# Nanobody replacements against Bartonella bacilliformis 6,7-dimethyl-8-ribityllumazine synthase

The target is 6,7-dimethyl-8-ribityllumazine synthase from Bartonella bacilliformis.

Target sequence: MTQKLHINPHLLIVEARFYNEISDELLAGAVSVLQKSGVSYDIITVPGALEIPAAIAFAEKDKTVFYDGYVALGCVIRGETYHFEIVADNSCRALMDLTVHQQLAIGNGILTVENEKQAWARAKQGEKNKGDFAAEAALCMIALKKRFGDNR

Starting nanobody, numbered sequentially along the chain: EVQLVESGGGLVQAGGSLRLFCAASGFTFSSADMAWLRQAPGKRREWVAMIFRRGKAVYADSVKDRFTISRDNAKNTVSLQMNSLKPEDTAIYFCAAREETDGIRRRPYDHWGQGTQVTVSS

Predicted complex (target, then binder):
């Protein structure tokens, strides 16, 4: 029996909601893109940006679910300590490791900004925000991966 | 038993307005994202609008600025105010719900209504 080819991607959105209102805008942007594209998705929330790469890794190991790609959403605003650099650098590096070493299609929508004004500028950019762009990037990388590797 | 029951459909002239309602039961409404979709004869079902559990709303480009989705968690209802209606808005309108989950693979929506007909005449 020939198994039907799945032509519609399934994505996982992983969000860190430290700044709830900014997260609402980022998520709305990402979901708008996925809904307009007719793709299916799940959404999970993690405590912070440092947990996003691990959640993606856990989802990849889950044999009961297959995700074609991922959208990472979060917001890291610089504080008075070096904690900002640790969170921003390590979360970004870990996502890059997943993309390169496990060939995962990940759209990165984690804002790393100096202050709340900058965060809002990226979350409310006219008709599209960083959540929109992250979802578009994920879809683009899913398509690119398929183009080069054929998803047999 | 989960139920989504649409109402408020009907016949209206172009330029007119209608308000659709969806009454929900059998699940935790306040933890669900709610959506409206529509299907015109001979066409595929298309997404119209979504309102997230925290109240943020998003719209398809074709209805933006004309339609307003809203929710009332006390009454477990979602509504769609449709203004400046056009003949191309003619369709069966479906209410759909997506419940909060633990990240396990899902269909696009967990629950669907039976739909309500909207007909816009010129």

All structures and outcomes here are computed predictions, and none has been checked at the bench.

## Step 1: K56N

The binder's Lys56, in CDR2, has no assignable partners because the starting design cannot be placed reliably on the target. Introduce K56N and what you get is a decline in predicted binding. The Asn56 variant has no dependable placement either, so contacts cannot explain why. Lys56 stays.

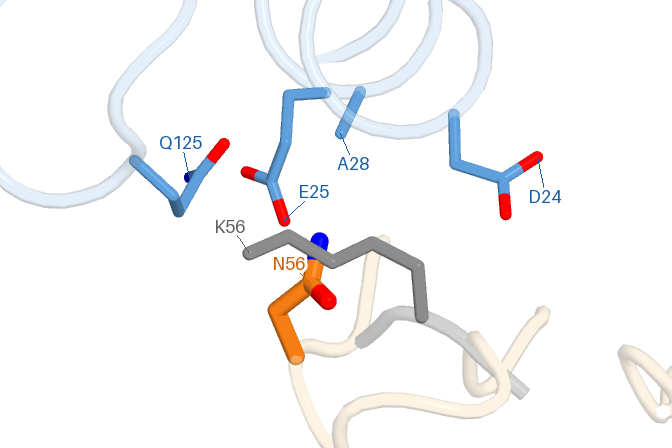
K56N, with the old side chain in gray, the new one in orange, and target Asp24, Glu25, Ala28 and Gln125 in blue. Each close-up shows one of several predicted models, with close polar atoms joined by dashes; a bond that most other predictions lack is treated as absent in the text.

## Step 2: R105L and R107F

Two CDR3 arginines, likewise without defined contacts, become hydrophobic residues. This variant is predicted to associate more readily than the starting design, and both replacements are kept.

A credible complex now appears. Leu105 packs against target Ile43, and Phe107 against target Ser40 and Tyr41. Backbone hydrogen bonds pair Leu105 with Ile43 and Phe107 with Tyr41, and the Phe107 backbone also bonds to target Asp42. CDR3 probably pairs with the edge of a target strand, where nonpolar side chains can shield those bonds. Neither replacement can be credited alone.

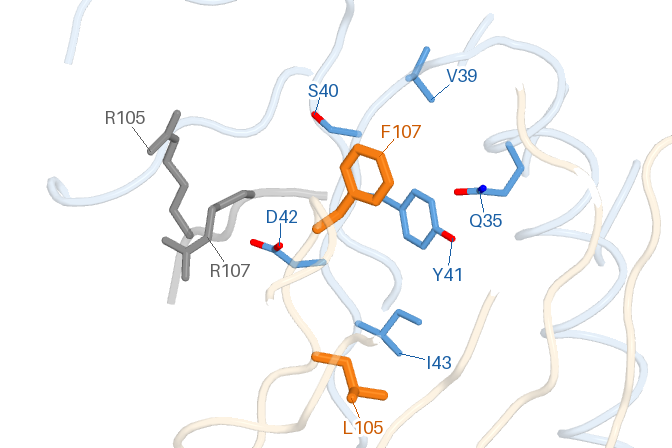
R105L and R107F near target Ser40, Tyr41, Asp42 and Ile43, with the old binder laid onto the new pose.

## Step 3: R54L and R106H

In CDR2, Arg54 forms a salt bridge with target Asp24, touches Asn20 and lies near the like-charged Arg17. In CDR3, Arg106 forms a salt bridge with target Asp42. Replacing both appears to impair modelled binding severely, so the arginines stay.

The binder no longer has a convincing position. Two favorable charge pairs are removed at once, but this step cannot apportion the damage.

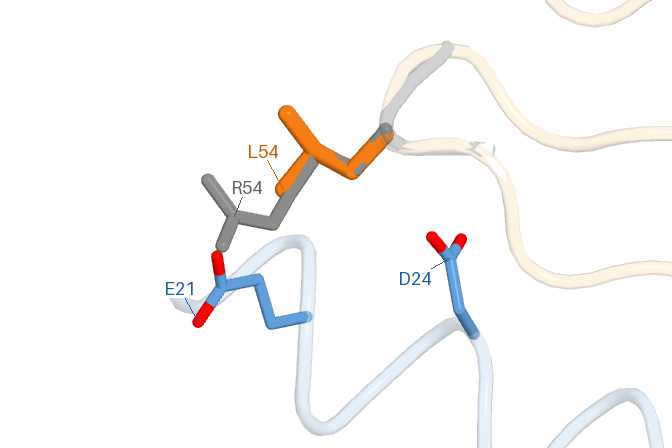
R54L near target Glu21 and Asp24, with the old binder superimposed on the new pose.

## Step 4: F52A and L105V

Phe52 in CDR2 covers Leu27, Ala28 and Val31 on a target helix, while Leu105 lies against target Ile43. If the binder undergoes F52A and L105V, its complex is predicted to form far less readily, and neither is kept.

No reliable interface remains to inspect. Both replacements shrink side chains that cover nonpolar surface, so lost packing at either site is a plausible cause.

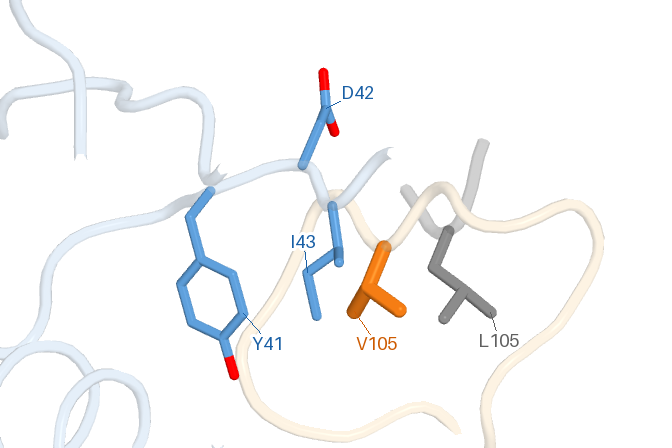
L105V beside target Tyr41, Asp42 and Ile43.

## Step 5: R106H

This time Arg106, the partner of target Asp42, changes alone. R106H is expected to lower affinity sharply, and Arg106 is retained.

The binding geometry becomes uncertain. Histidine is shorter and mostly neutral, and may fit poorly between the two strand-pairing residues, but the contacts do not establish a cause. This replacement could account for step 3 without any harm from R54L.

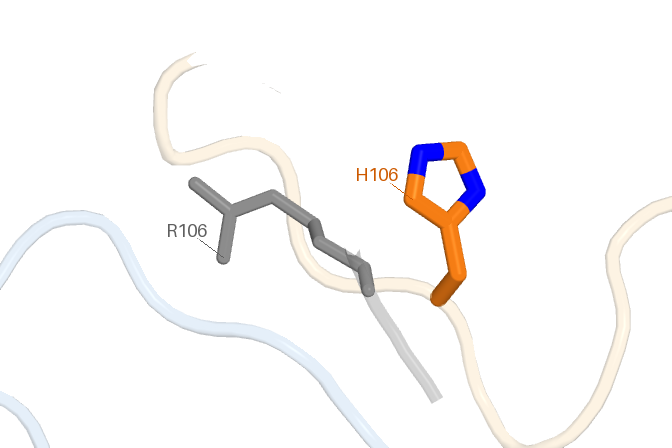
R106H, with the old binder laid onto the new pose and no target residue near enough to draw.

## Step 6: R54T and Y109S

Arg54 pairs with target Asp24, and Tyr109 in CDR3 hydrogen-bonds to target Gln35. Introduce R54T and Y109S and you get no real shift in predicted binding, so the best design so far stands.

Thr54 touches Asp24 and hydrogen-bonds to it, while Ser109 has no lasting partner. Binder Phe107 and Pro108 gain packing on target Gln35 and Ser40, respectively, but Leu105 loses its packing and Arg106 its salt bridge. The changes may cancel, and neither arginine's salt bridge looks indispensable.

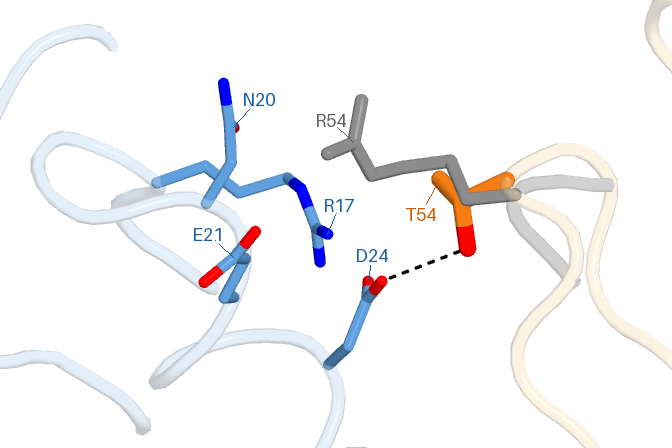
R54T among target Arg17, Asn20, Glu21 and Asp24.

## Step 7: D102G

Asp102 sits in CDR3 and makes no consistent contact with the target. The D102G variant is predicted to associate far more readily than the best design so far, and takes its place.

Gly102 has no regular partner either, and binder Arg106 merely loses its packing on target Asp42, so contacts do not explain the gain. Glycine may permit a more comfortable turn, or removing a negative charge may help near an acidic target surface.

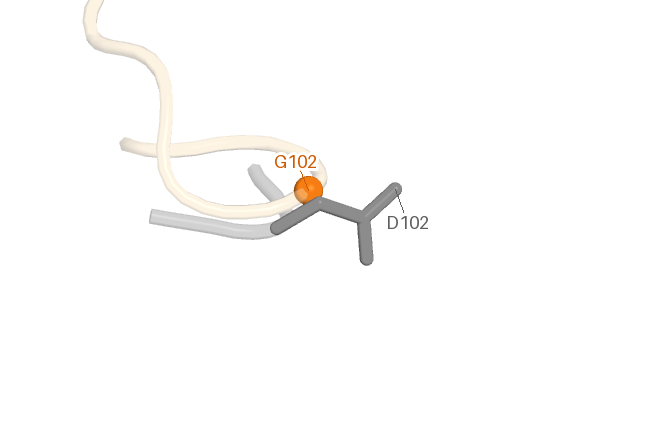
D102G, with no target residue close enough to show.

## Step 8: G103L and F107L

Gly103 in CDR3 only grazes target Ile43 and Ile44. Phe107 rests against target Gln35, Ser40 and Tyr41, pairing with the Tyr41 backbone. Leucine at both positions appears to weaken computed binding greatly, and the pair is dropped.

The variant cannot be positioned with confidence. Leu103 might restrict the loop, or Leu107 might be a poor substitute for a flat ring.

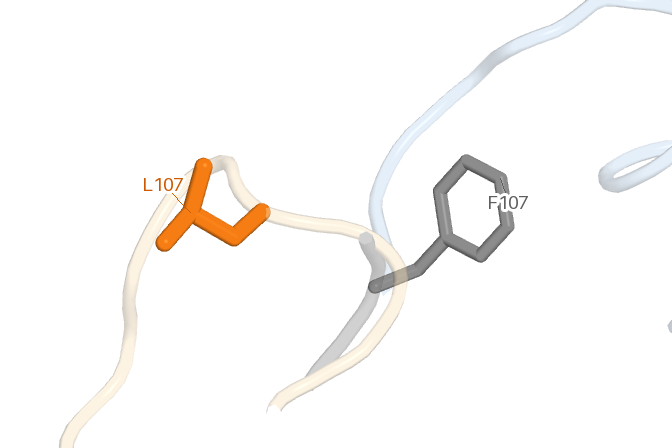
F107L, with the old binder overlaid on the new pose and no target residue in drawing range.

## Step 9: L105W and R106W

Leu105 packs and pairs with target Ile43, and Arg106 has its salt bridge to target Asp42. If both become tryptophan, the complex is expected to form much less readily, so neither replacement is kept.

The resulting placement is too uncertain to interpret. Two adjacent bulky rings may simply not fit along the target strand.

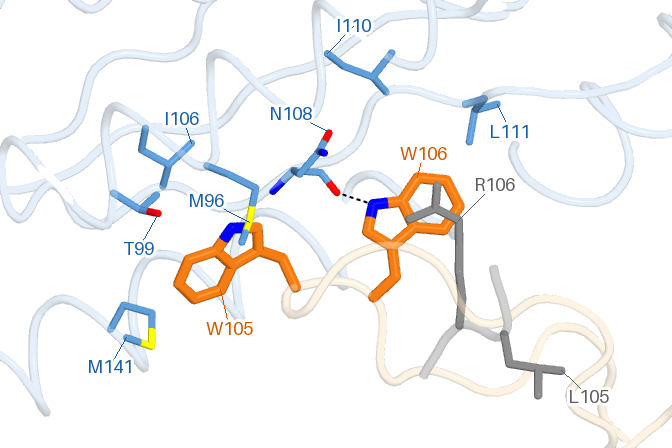
L105W and R106W near target Met96, Thr99, Ile106 and Ile110, with the old binder laid onto the new pose.

## Step 10: D33F

Asp33 in CDR1 has no stable contact with the target. D33F in the binder is expected to raise affinity, and it is carried forward.

Phe33 reaches target Leu27, plausibly extending the hydrophobic patch around binder Phe52. Elsewhere, binder Met50, Lys56 and Arg106 gain packing on target Val31, Asp24 and Asp42, respectively, while binder Arg98 loses a hydrogen bond to target Tyr41. The benefit therefore need not come from the ring's own contact.

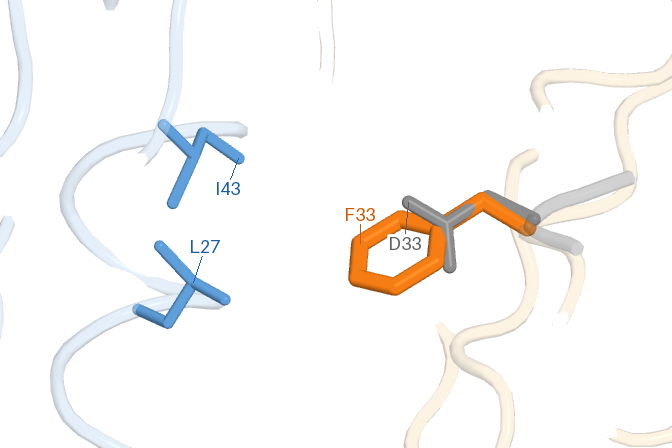
D33F beside target Leu27 and Ile43.

## Step 11: F107Y

Phe107 now lies against target Tyr41 and Ile43 and keeps its backbone bond to Tyr41. Introduce F107Y and you get a steep decline in predicted binding. Phe107 stays.

One added hydroxyl leaves the binder without a trustworthy pose. The ring tip probably occupies a snug, nonpolar spot where a hydroxyl would clash or be buried without a partner.

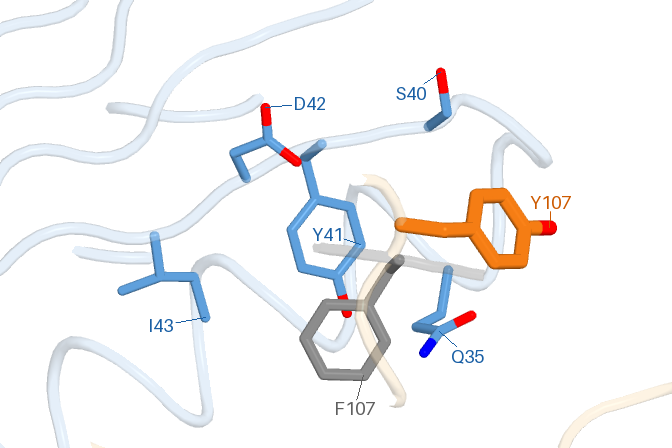
F107Y with target Gln35, Ser40, Tyr41, Asp42 and Ile43.

## Step 12: S31T and T101I

Neither Ser31 in CDR1 nor Thr101 in CDR3 touches the target consistently. The double variant is predicted to associate more readily and becomes the best design so far.

The new residues also lack steady contacts. Binder Arg98 gains hydrogen bonds to target Tyr41, while binder Met50 and Ile104 lose packing on target Val31 and Asp42. An indirect effect on loop shape seems likely, from either replacement or both.

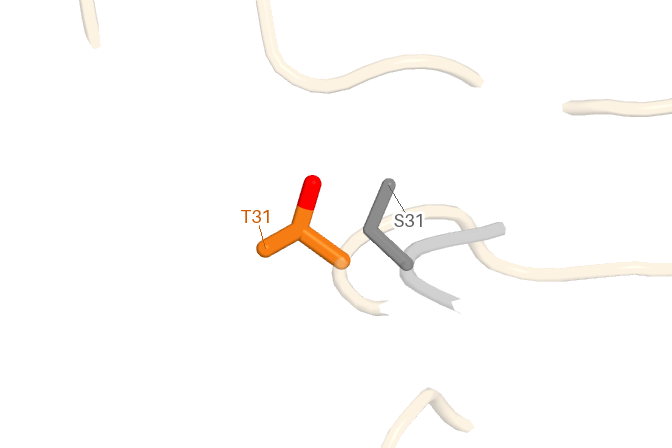
S31T, with no target residue near enough to draw.

## Step 13: R54H and V58Y

Arg54 contacts target Asn20 and Asp24, and Val58, also in CDR2, sits against target Ala28 and Ser32. R54H with V58Y appears to impair modelled binding badly, and both are discarded.

No dependable complex emerges. Since position 54 accepts threonine in step 6, crowding of the helix by Tyr58 is a reasonable suspect, though His54 cannot be cleared.

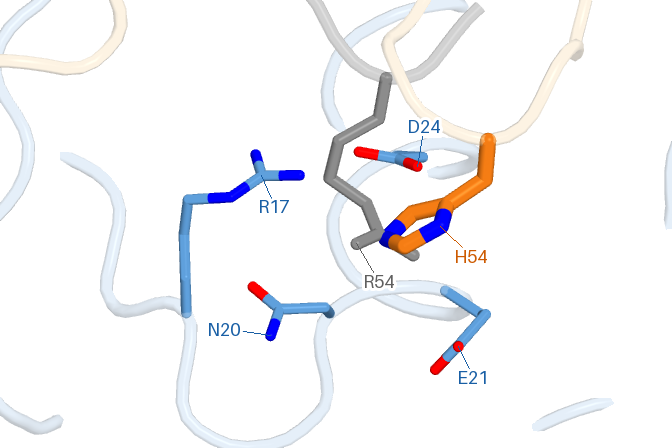
R54H near target Arg17, Asn20, Glu21 and Asp24.

## Step 14: I104F

Ile104 in CDR3 rests on target Ile44. If the binder undergoes I104F, its complex is predicted to form about as readily, so Ile104 remains.

Phe104 spreads across target Leu12, Asp42 and Ile44, and binder Lys56 and Phe107 also gain packing. However, binder Arg98 loses its hydrogen bonds to target Tyr41, and Val58 leaves target Ser32. There seems to be room for a ring, without a net reward.

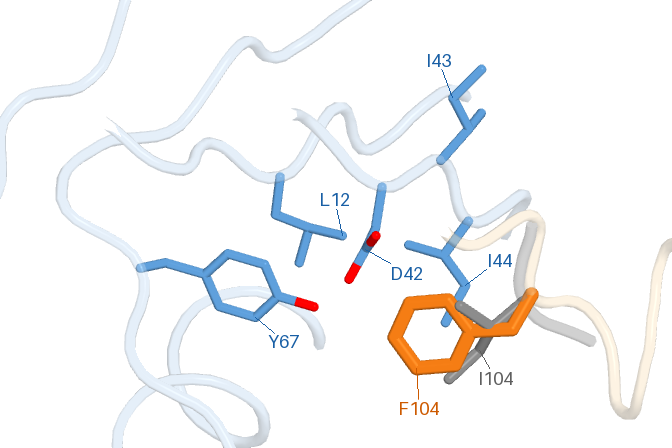
I104F among target Leu12, Asp42, Ile43, Ile44 and Tyr67.

## Step 15: R98S

Arg98 in CDR3 packs against target Tyr41 and hydrogen-bonds to its side chain and backbone. R98S is expected to raise affinity, and it is kept.

Ser98 has no persistent contact. Binder Met50 gains packing on target Val31 and Gln35, and Ile104 on target Asp42. Meanwhile Arg106 loses its salt bridge, and Phe107 its contacts with target Ser40 and Asp42. Removing a long, charged side chain may let its neighbors settle better, outweighing the lost polar bonds.

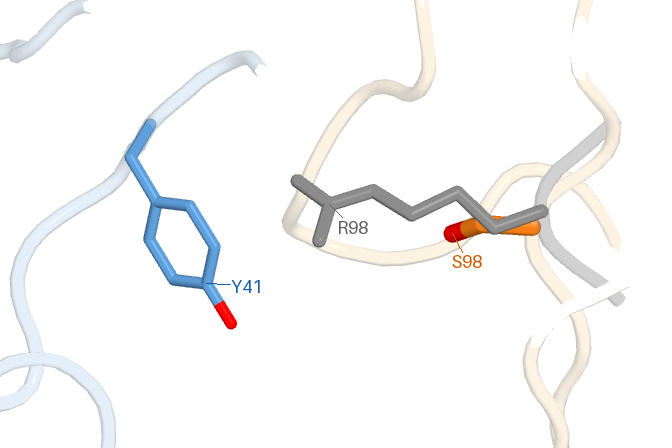
R98S beside target Tyr41.

## Step 16: I104M

Ile104 now touches both Asp42 and Ile44 of the target. Introduce I104M and predicted binding hardly shifts, so the replacement is not adopted.

Met104 keeps the same partners, and binder Lys56 adds a hydrogen bond to target Gln125. Together with step 14, this suggests that position 104 accepts varied hydrophobic shapes.

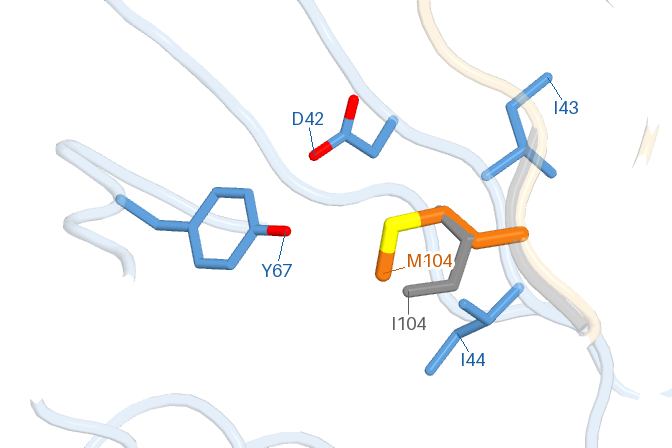
I104M near target Asp42, Ile43, Ile44 and Tyr67.

## Step 17: F33D

Phe33, which lies on target Leu27, reverts to aspartate. This variant is predicted to associate about as readily as the best design so far, which keeps Phe33.

Asp33 makes no steady contact, and binder Lys56 and Leu105 lose packing on target Asp24 and Ile43. These losses do not explain a neutral result. The advantage seen in step 10 may depend on surrounding residues that have since changed.

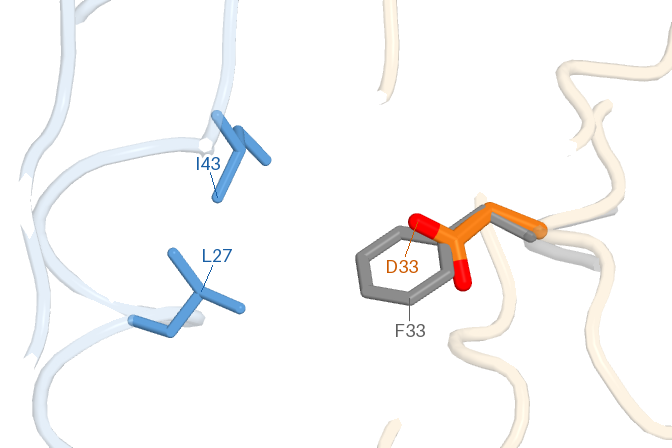
F33D beside target Leu27 and Ile43.

## Step 18: M50L

Met50 in CDR2 packs against target Val31 and Gln35. M50L is expected to leave affinity essentially intact, and Met50 stays.

Leu50 only brushes target Val31, Gln35 and Tyr41, which suggests that close packing here contributes little on its own.

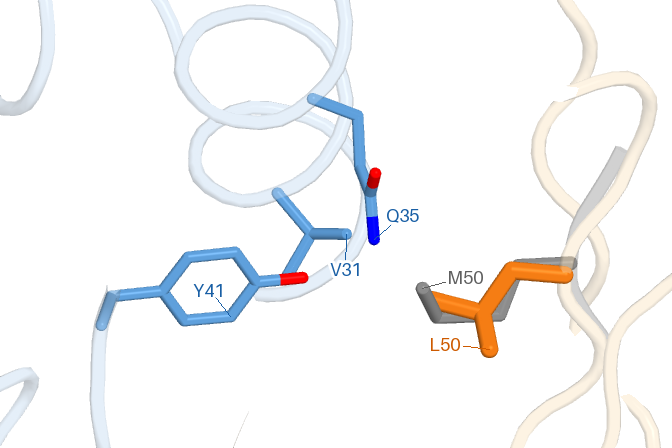
M50L near target Val31, Gln35 and Tyr41.

## The final design and what the target wants

The best design overall comes from step 15 and carries S31T, D33F, R98S, T101I, D102G, R105L and R107F. It has a confidently modelled interface and is predicted to bind far better than the start.

Final sequence: EVQLVESGGGLVQAGGSLRLFCAASGFTFSTAFMAWLRQAPGKRREWVAMIFRRGKAVYADSVKDRFTISRDNAKNTVSLQMNSLKPEDTAIYFCAASEEIGGILRFPYDHWGQGTQVTVSS

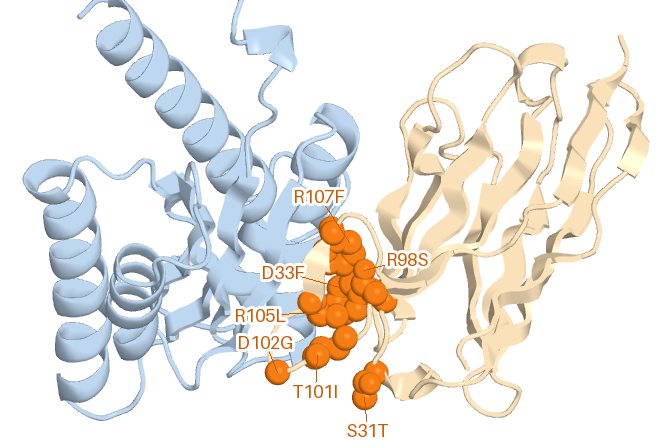
The final complex, with the target in pale blue, the binder in pale orange and side chains that differ from the start as orange spheres.

The predictions favor a CDR3 that pairs its backbone with target Tyr41 and Ile43, using nonpolar Leu105 and Phe107. Arginine is favored between them, although its salt bridge is dispensable. Glycine at binder position 102 and serine at 98 help without steady target contacts, as does the Thr31 and Ile101 pair.

On the target helix, the favored design covers Leu27, Ala28 and Val31 with aromatic Phe52. Binder Arg54 and Lys56 meet the acidic target residues Glu21, Asp24 and Glu25, while framework Trp47 and Asp61 engage target Gln35 and Lys36. Binder positions 50 and 104 tolerate other hydrophobic side chains, and the value of Phe33 depends on context.

The predictions argue against tyrosine at binder position 107 and histidine at 106. On the evidence of paired replacements only, they also disfavor shrinking 52 and 105, tryptophans at 105 and 106, leucines at 103 and 107, and His54 with Tyr58. Overall, they favor preserving the strand pairing and its closely fitted nonpolar side chains over simply adding contacts.